# Mutations in a minibinder against a Zn-ribbon domain-containing OB-fold protein

The target is the Zn-ribbon domain-containing OB-fold protein from Rhodoferax sp.; the sequence shown may be a single domain of it.

Target sequence: MAINDLVKQIPVREKLLSAPLTPLSDVRLLGSKCSSCGEVSLGEVSSCQNCAGESLTTIPLSARGTLWTFTVIRNKPPGDFKGQVPMGEGLVELPDGIRVKSPLGGDVERYQIGMELKFVAYPLYVNDNGQEVIAFRFDPV

Starting binder, 81 residues, the first working design: GNYENFTSEDIVNMAYLHEDAGEKEFHSPKGPVIFESSEEMLEIMASLVSKKEDKEEVIEALKEVLSEDDFEMFLEFLAQQ

The predicted pose of the binder on its target:
């Protein structure tokens, strides 16, 4: 059997997580830093969200941040929702100069504005091809 | 908390989380805000935006964040201000 028949991991979204996905503890969220204005955008992007410049450097974003805003999803959304409710979602402020919208782990009743969070890459589900689909969240430290 | 002192950024962040999360609660450094409905939230947002010096920039940002239906309702409330 050829080695390329093995079950593989894929990211939940292209251009968002570093490669390789193994080990998951080494995975980082990616940003793009504009050489013209210094703005950091989420993911690998081709133009700056602030100035439309096209000279960008892909950087790994910090694995630590602070909770800036949040809400709690208490009712399962319509469609093919893979998570569990209640679930936190918030803006996480990173020292890289960006706020990232992210699912939040931990106890939704204990979230506090300003709490320290850590980046986690994790298998969200296994798709029809037997591949682990890797998502990310931020968990309380 | 209360929304009376929300900045333009606070308004956009609240819209952004609402459209993704589907809930009407928003927690920020200014404290929690809980609306009874999306309609109430959009009406309050329109009132706040109507008073901002950067109103047109905020409207453009909300157009990118809100669903078509929510943005149309926001505009209807804004026209009443």
């Amino acid at each position: 059997m050829a080695i390329n028949d093995l079950v593989k991991q894929i990211p939940v979204r292209e251009k968002l997580l570093s490669a390789p996905l193994t080990p998951l503890s080494d995975v980082r969220l990616l940003g793009s830093k504009c050489s013209s204005c210094g703005e950091v955008s989420l993911g690998e992007v081709s133009s700056c969200q602030n100035c439309a410049g096209e000279s960008l450097t892909t950087i790994p974003l910090s694995a630590r941040g602070t909770l800036w805003t949040f809400t709690v999803i208490r009712n399962k959304p319509p469609g093919d929702f893979k998570g569990q409710v209640p679930m936190g979602e918030g803006l996480v402020e990173l020292p890289d100069g960006i706020r990232v919208k992210s699912p939040l782990g931990g106890d939704v009743e204990r979230y506090q504005i300003g709490m320290e969070l850590k980046f986690v890459a994790y298998p969200l589900y296994v798709n029809d091809n037997g591949q682990e689909v890797i998502a990310f969240r931020f968990d309380p430290v | 908390g209360n929304y009376e002192n929300f900045t333009s950024e606070d308004i956009v962040n609240m819209a952004y989380l609402h459209e993704d999360a589907g809930e009407k609660e928003f927690h920020s450094p200014k404290g929690p805000v809980i609306f009874e409905s999306s309609e109430e939230m959009l009406e309050i947002m329109a009132s706040l935006v109507s008073k901002k010096e950067d109103k047109e920039e905020v409207i453009e940002a909300l157009k990118e964040v809100l669903s078509e239906d929510d943005f149309e309702m926001f505009l209807e409330f804004l026209a009443q201000q």

Every structure and every binding effect described here was predicted by computation; none was measured.

1. The first design carried A21P, a mutation in the binder's first helix. It was a far poorer predicted binder, so the working design stayed as it was. Ala21 had rested against the target's Ile73. With Pro21, the model could not settle on a way to place the binder. A likely reason is that proline fits poorly within a helix, where it disturbs the regular backbone.

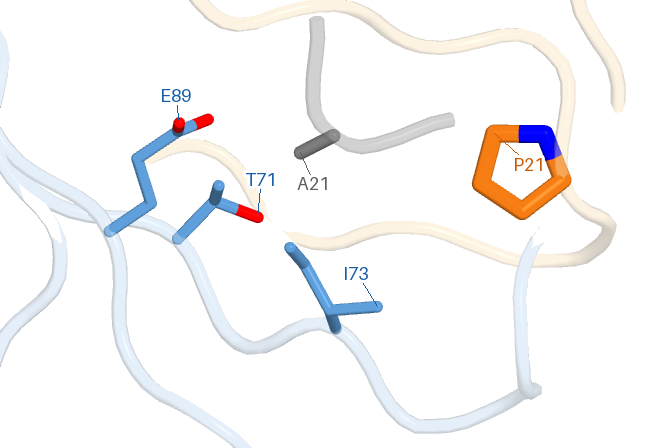
A21P laid onto the earlier pose, with the old side chain in gray, the new one in orange and the target's Thr71, Ile73 and Glu89 in blue. Only one of the repeated predictions is pictured each time, with dashes for its possible hydrogen bonds; the text counts only contacts that most of the models share.

2. Two mutations were made together: D20G, near the end of the first helix, and E23I, in the loop that follows. Predicted binding was essentially unchanged, and the working design was kept. Asp20 had formed a salt bridge with the target's Lys101 while sitting close to the like-charged Glu89; Gly20 made only slight contact with Pro77. The side chain of Glu23 had hydrogen-bonded to Asn75 and to the backbone of Arg74, whereas Ile23 lay against Thr71. Elsewhere, the binder's Tyr16 gained a backbone hydrogen bond to Lys101, and Leu17 lost its contact with that lysine. Gains and losses may have roughly cancelled, but the pair cannot show what either mutation did alone.

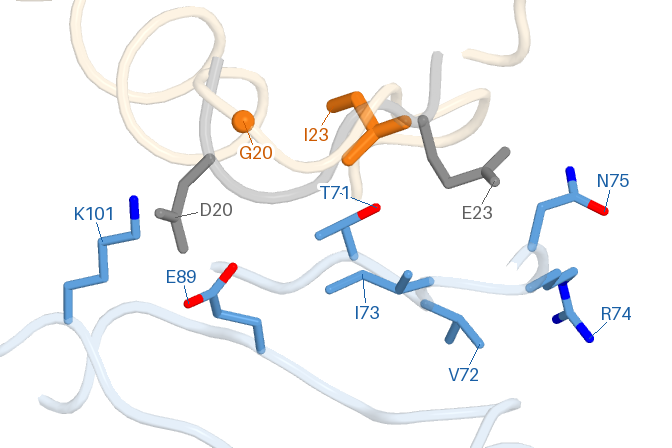
D20G and E23I beside the target's Thr71, Ile73, Arg74, Asn75, Glu89 and Lys101.

3. The next design combined E9F, in the first helix, with E25H, in the first strand. By the model it was far less likely to bind, and it was not carried forward. Glu9 had formed a salt bridge with the target's Arg99. Glu25 had formed another with Arg74, packed against Thr71 and Val72, and made a backbone hydrogen bond to Thr71. The double mutant had no reliable predicted placement. Both mutations removed a negative charge that faced an arginine, which may explain the loss, though not how it divides between them.

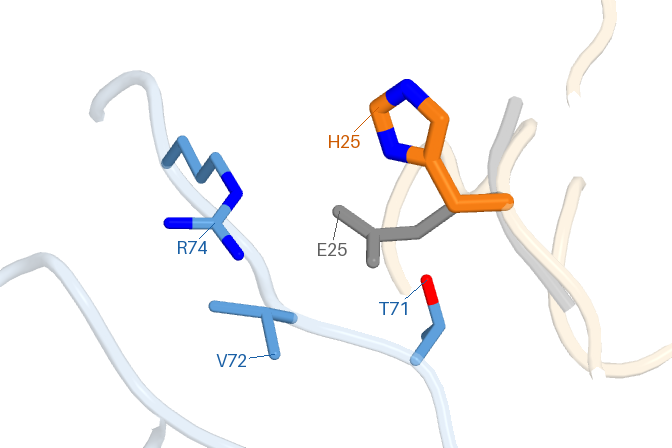
E25H laid onto the earlier pose, near the target's Thr71, Val72 and Arg74.

4. E25H was then made alone in the working design. It too ranked far worse and was set aside. His25 kept no lasting contact with the target, and the whole binder shifted. Phe6 now met the target's Trp68 and Asp10 paired with Arg99, but Glu9 lost its own salt bridge with Arg99, Tyr16 left Leu91, and Leu17 left Thr69. Histidine lacks glutamate's negative charge, so it probably could not replace the pairing with Arg74. This mutation was enough for a large predicted loss by itself; the contribution of E9F remained unknown.

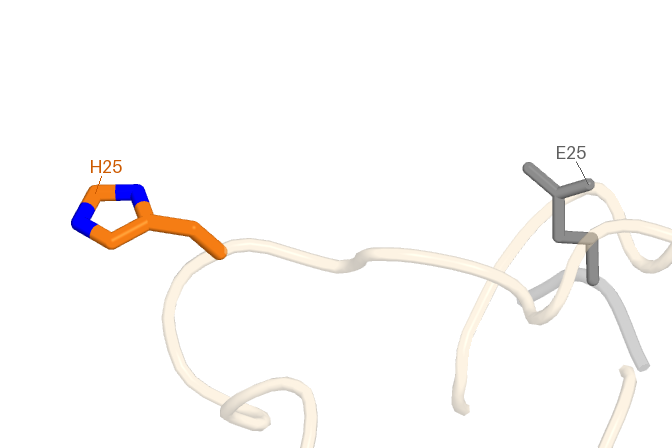
E25H in its shifted pose, with the old binder laid over it and no target residue close enough to be drawn.

5. D20N replaced the helix's Asp20 with its uncharged relative. The result was a poorer predicted binder, and Asp20 was retained. Asn20 still touched the target's Lys101 but no longer formed a salt bridge with it, and the contact with Glu89 disappeared. Losing the attraction to lysine seems to have cost more than was gained by easing the repulsion from glutamate.

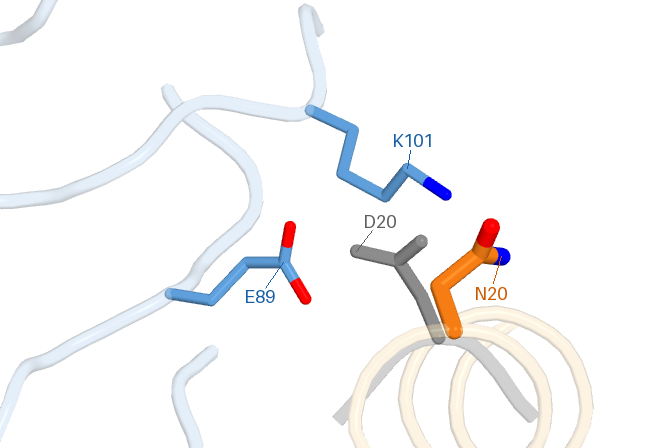
D20N beside the target's Glu89 and Lys101.

6. F26A cut back an aromatic side chain in the first strand. Predicted binding was greatly reduced, leaving the working design in place. Phe26 had packed against the target's Thr69; with Ala26 the binder had no dependable predicted position. Alanine is much smaller than phenylalanine, so the likely cause is lost contact surface.

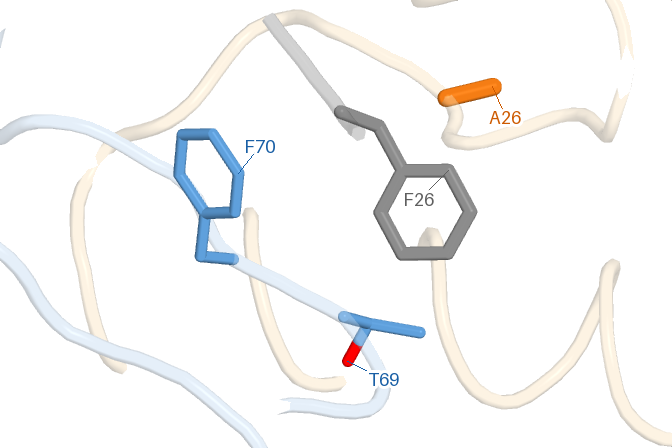
F26A laid onto the earlier pose, near the target's Thr69 and Phe70.

7. H27Y exchanged one aromatic side chain for another, next along the same strand. It ranked about the same, and His27 stayed. Both residues packed against the target's Phe70 and shared backbone-to-backbone hydrogen bonding with it. Since both side chains offer an aromatic ring, either can probably serve here.

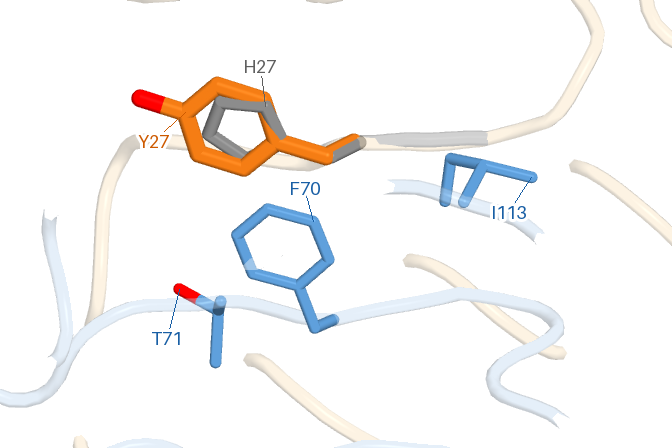
H27Y beside the target's Phe70, Thr71 and Ile113.

8. E25S returned to the strand position opposite Arg74. This design was less likely to bind, by the model, and was not adopted. Ser25 kept the backbone hydrogen bond to the target's Thr71, but its side chain lost the salt bridge with Arg74 and the packing against Thr71 and Val72. Glu23 gained a contact with Thr71. Serine is short and uncharged, which probably explains the loss; the backbone bond alone did not preserve the predicted binding.

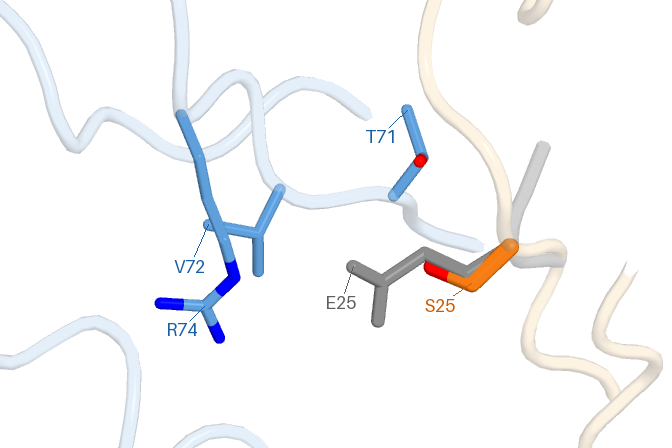
E25S beside the target's Thr71, Val72 and Arg74.

9. E9R reversed the charge at position 9 in the first helix. It was a far poorer predicted binder, and Glu9 remained. The salt bridge between Glu9 and the target's Arg99 had no counterpart in the mutant, for which no trustworthy placement emerged. Two arginines would be expected to repel each other.

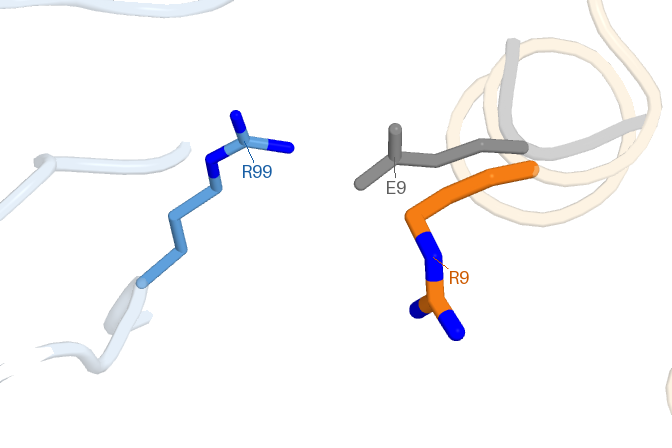
E9R laid onto the earlier pose, near the target's Arg99.

10. E23A shortened the loop residue after the first helix. Predicted binding was improved, and this became the working design. Glu23 had touched the target's Ile73 and Arg74 and hydrogen-bonded to Asn75 and the backbone of Arg74. Ala23 gave all that up and packed against Thr71. Tyr16 gained a backbone hydrogen bond to Lys101, while Asp20 lost its packing there. Counting contacts would not have foretold this gain, and they do not clearly explain it.

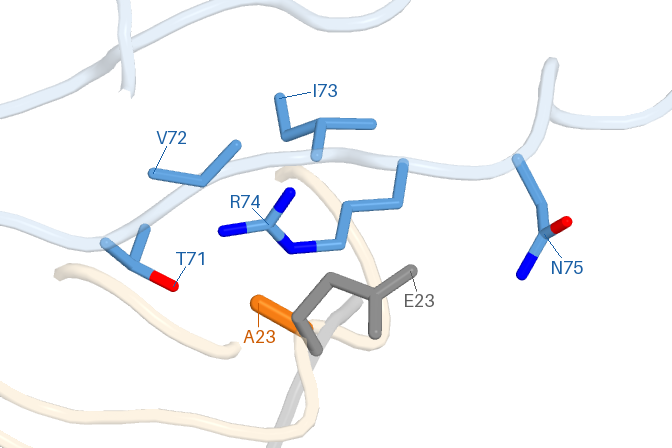
E23A beside the target's Thr71, Ile73, Arg74 and Asn75.

11. Two mutations were added to that design: A21M, in the first helix, and P29F, in the loop after the first strand. Together they made a better predicted binder, and both were carried forward. Ala21 had touched only the target's Ile73; Met21 reached Ile73, Pro77, Phe81 and Met87. Phe29 met the same two residues as Pro29 had, Trp68 and Ile113. Asp20 also packed against Lys101 again. The longer, hydrophobic methionine plausibly suits its nonpolar neighbors, but the gain belongs to the pair, since neither mutation was modelled alone.

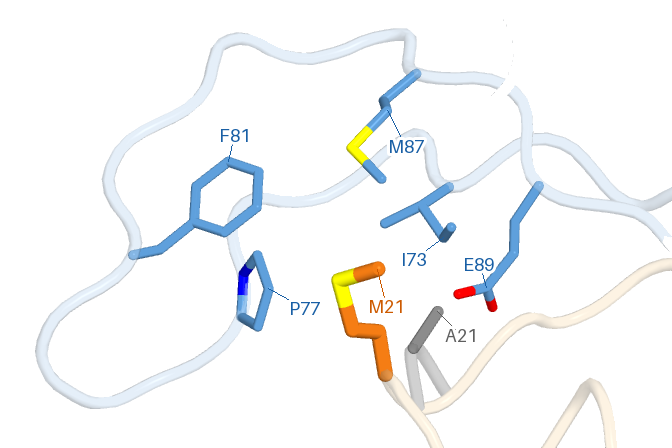
A21M beside the target's Ile73, Pro77, Phe81, Met87 and Glu89.

12. Y16E put an acidic side chain in the middle of the first helix. By the model it was far less likely to bind, so Tyr16 was kept. Tyr16 had packed against the target's Leu91 and Lys101; Glu16 only grazed them. A charged side chain is a poor match for Leu91, and any attraction to Lys101 evidently did not make up for losing the aromatic ring.

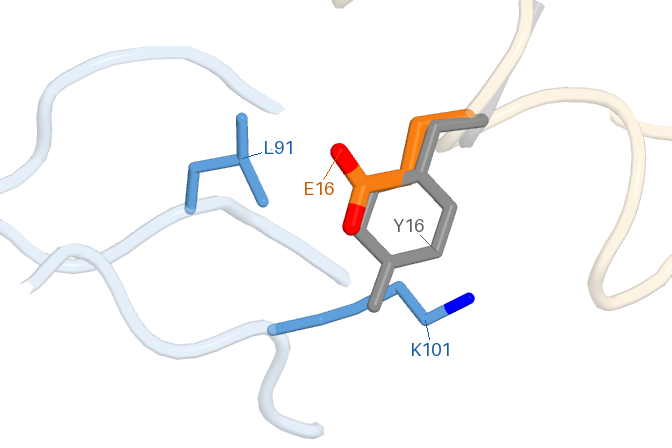
Y16E beside the target's Leu91 and Lys101.

13. Y16F and F26H were made together, one in the helix and one in the strand. The pair ranked far worse and was dropped. Tyr16 had packed against the target's Leu91 and Lys101, and Phe26 against Thr69; the double mutant had no settled predicted pose. Y16F removes only a hydroxyl group, while F26H brings in a more polar ring, so the second may matter more. The combined result cannot confirm that.

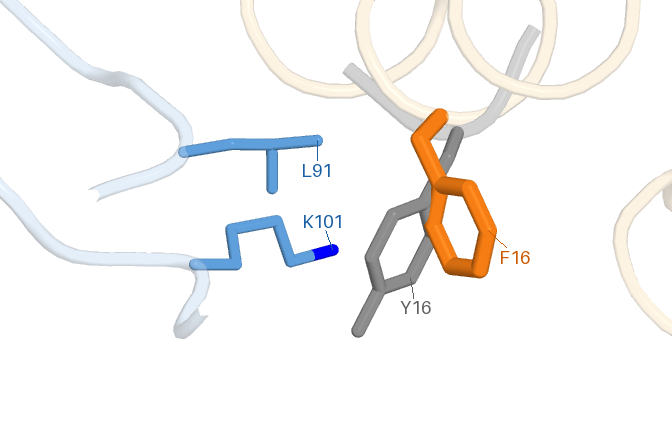
Y16F laid onto the earlier pose, near the target's Leu91 and Lys101.

14. F29M changed the loop position that had begun as Pro29. It ranked better, and Met29 entered the working design. Phe29 had packed against the target's Trp68 and Ile113, whereas Met29 kept only Ile113. The model therefore favored methionine despite a contact fewer, and the listed contacts do not say why.

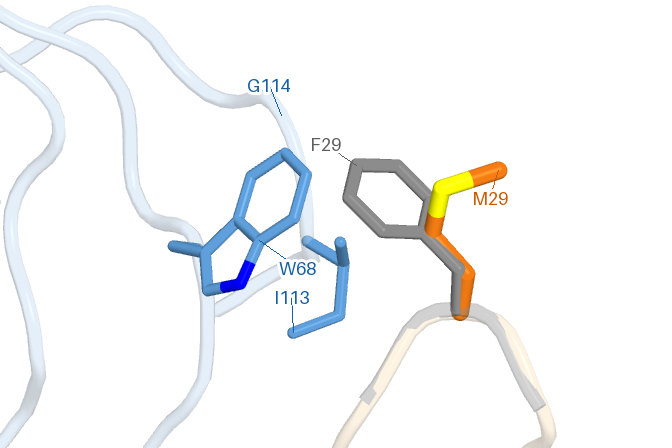
F29M beside the target's Trp68, Ile113 and Gly114.

15. L17V trimmed a hydrophobic side chain in the first helix. Predicted binding was greatly reduced, and Leu17 was retained. Leu17 had packed against five target residues: Thr69, Phe70, Gly90, Leu91 and Lys101. Val17 met only Thr71 and Leu91. Tyr16 gained a backbone hydrogen bond to Lys101, but Asp20 moved away from Glu89, and Met21 lost Met87. Valine is also hydrophobic but shorter, so reach seems to matter here.

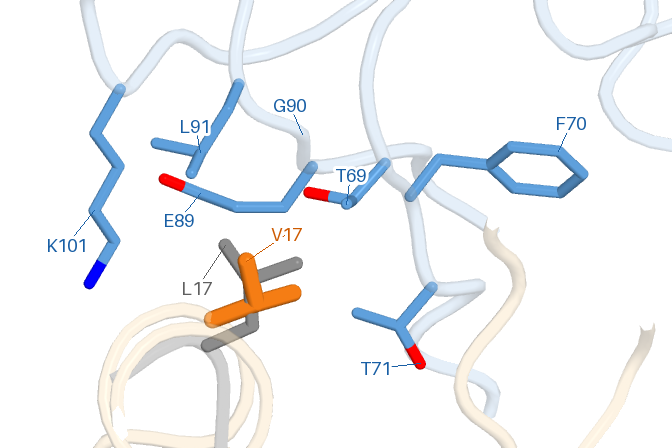
L17V beside the target's Thr69, Phe70, Thr71, Gly90, Leu91 and Lys101.

16. E25D kept the negative charge at position 25 but shortened the side chain. The outcome was a far poorer predicted binder, and Glu25 stayed. Glu25 had paired with the target's Arg74, packed against Val72 and made its backbone hydrogen bond to Thr71. With Asp25, the binder could not be placed with confidence. Charge alone was apparently not enough; the shorter side chain may not span the same distance.

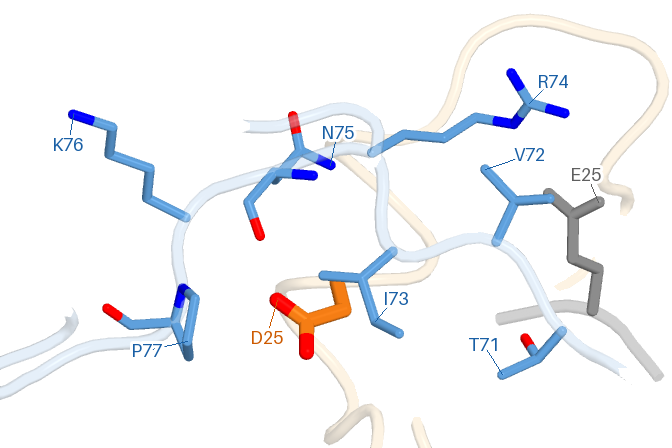
E25D laid onto the earlier pose, near the target's Thr71, Val72, Ile73 and Arg74.

17. E9A removed the charge at position 9 without reversing it. This design, too, was far less likely to bind, by the model, and Glu9 was kept. Ala9 held no stable contact with the target, where Glu9 had formed its salt bridge with Arg99. Alanine can neither attract nor repel that arginine, so losing the attraction appears costly even without a clash of charges.

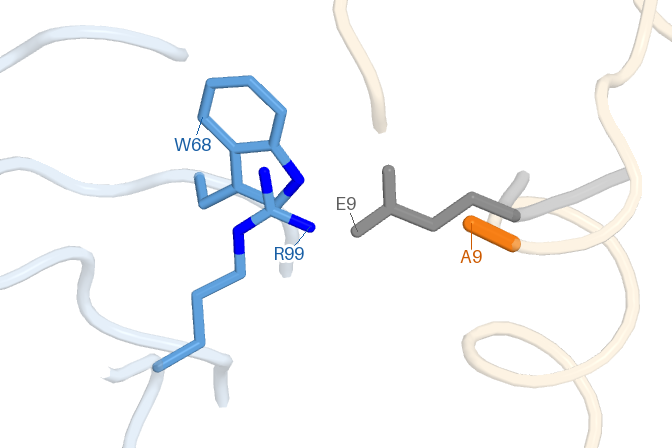
E9A beside the target's Trp68 and Arg99.

18. L17Q placed a polar side chain of similar length at position 17. It ranked far worse, and the working design was left unchanged. Gln17 packed only against the target's Thr71, losing all five of Leu17's partners. Tyr16 also lost Leu91, and Asp20 lost its packing against Glu89. Glutamine's polar end is probably a poor substitute for leucine on this surface.

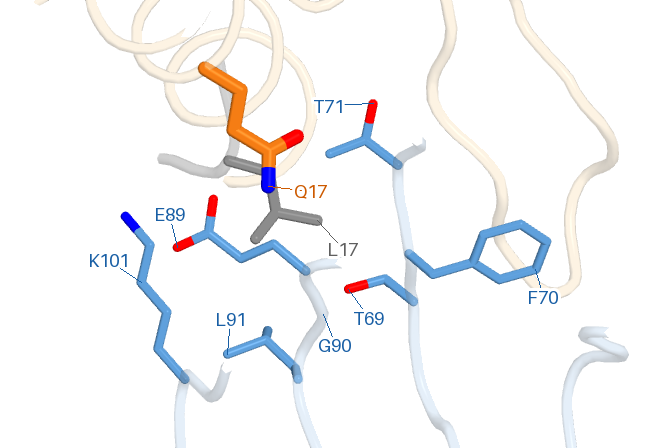
L17Q beside the target's Thr69, Phe70, Thr71, Gly90, Leu91 and Lys101.

The best design overall was therefore the one reached with F29M. It differs from the start by A21M, E23A and P29M, and is a far better predicted binder than the starting design.

Final binder: GNYENFTSEDIVNMAYLHEDMGAKEFHSMKGPVIFESSEEMLEIMASLVSKKEDKEEVIEALKEVLSEDDFEMFLEFLAQQ

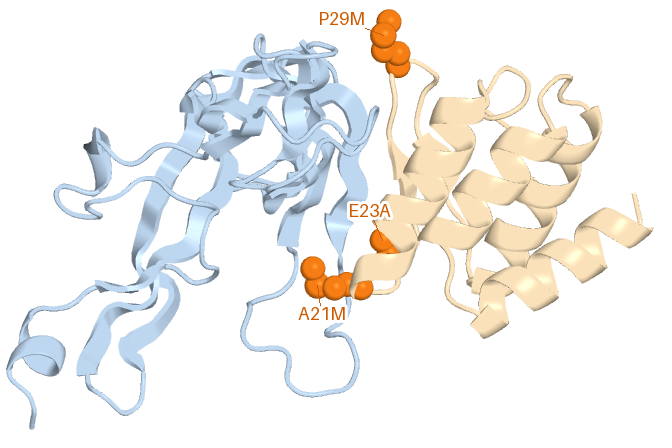
The whole final complex, with the target in pale blue, the binder in pale orange and the side chains that differ from the start as orange spheres.

## What this target wants from a binder

The predictions favor a negative charge facing each of two target arginines. Position 9 wants glutamate opposite Arg99: alanine and arginine both failed badly in the model. Position 25 wants glutamate opposite Arg74, and length counts as well as charge, since aspartate, serine and histidine all ranked lower.

Between these sites, the predictions favor hydrophobic and aromatic contact. Position 17 wants leucine, with neither valine's shorter reach nor glutamine's polarity. Position 16 wants an aromatic side chain rather than glutamate; whether phenylalanine would serve is unresolved, because it was modelled only alongside F26H. Position 26 wants a large aromatic residue, and alanine should be avoided. Position 27 accepts histidine or tyrosine about equally.

Around the helix end and the loops, the lessons are less certain. At position 20, aspartate was preferred to asparagine, although glycine was tolerated alongside E23I. The final design no longer shows a salt bridge there, so charge may not be the whole story. Position 21 should not be proline; methionine looks promising, but its gain came together with P29F. Position 23 favors small alanine over glutamate, and position 29 favors methionine over phenylalanine, in both cases without a clear explanation from the contacts. More contacts, then, did not always mean better predicted binding.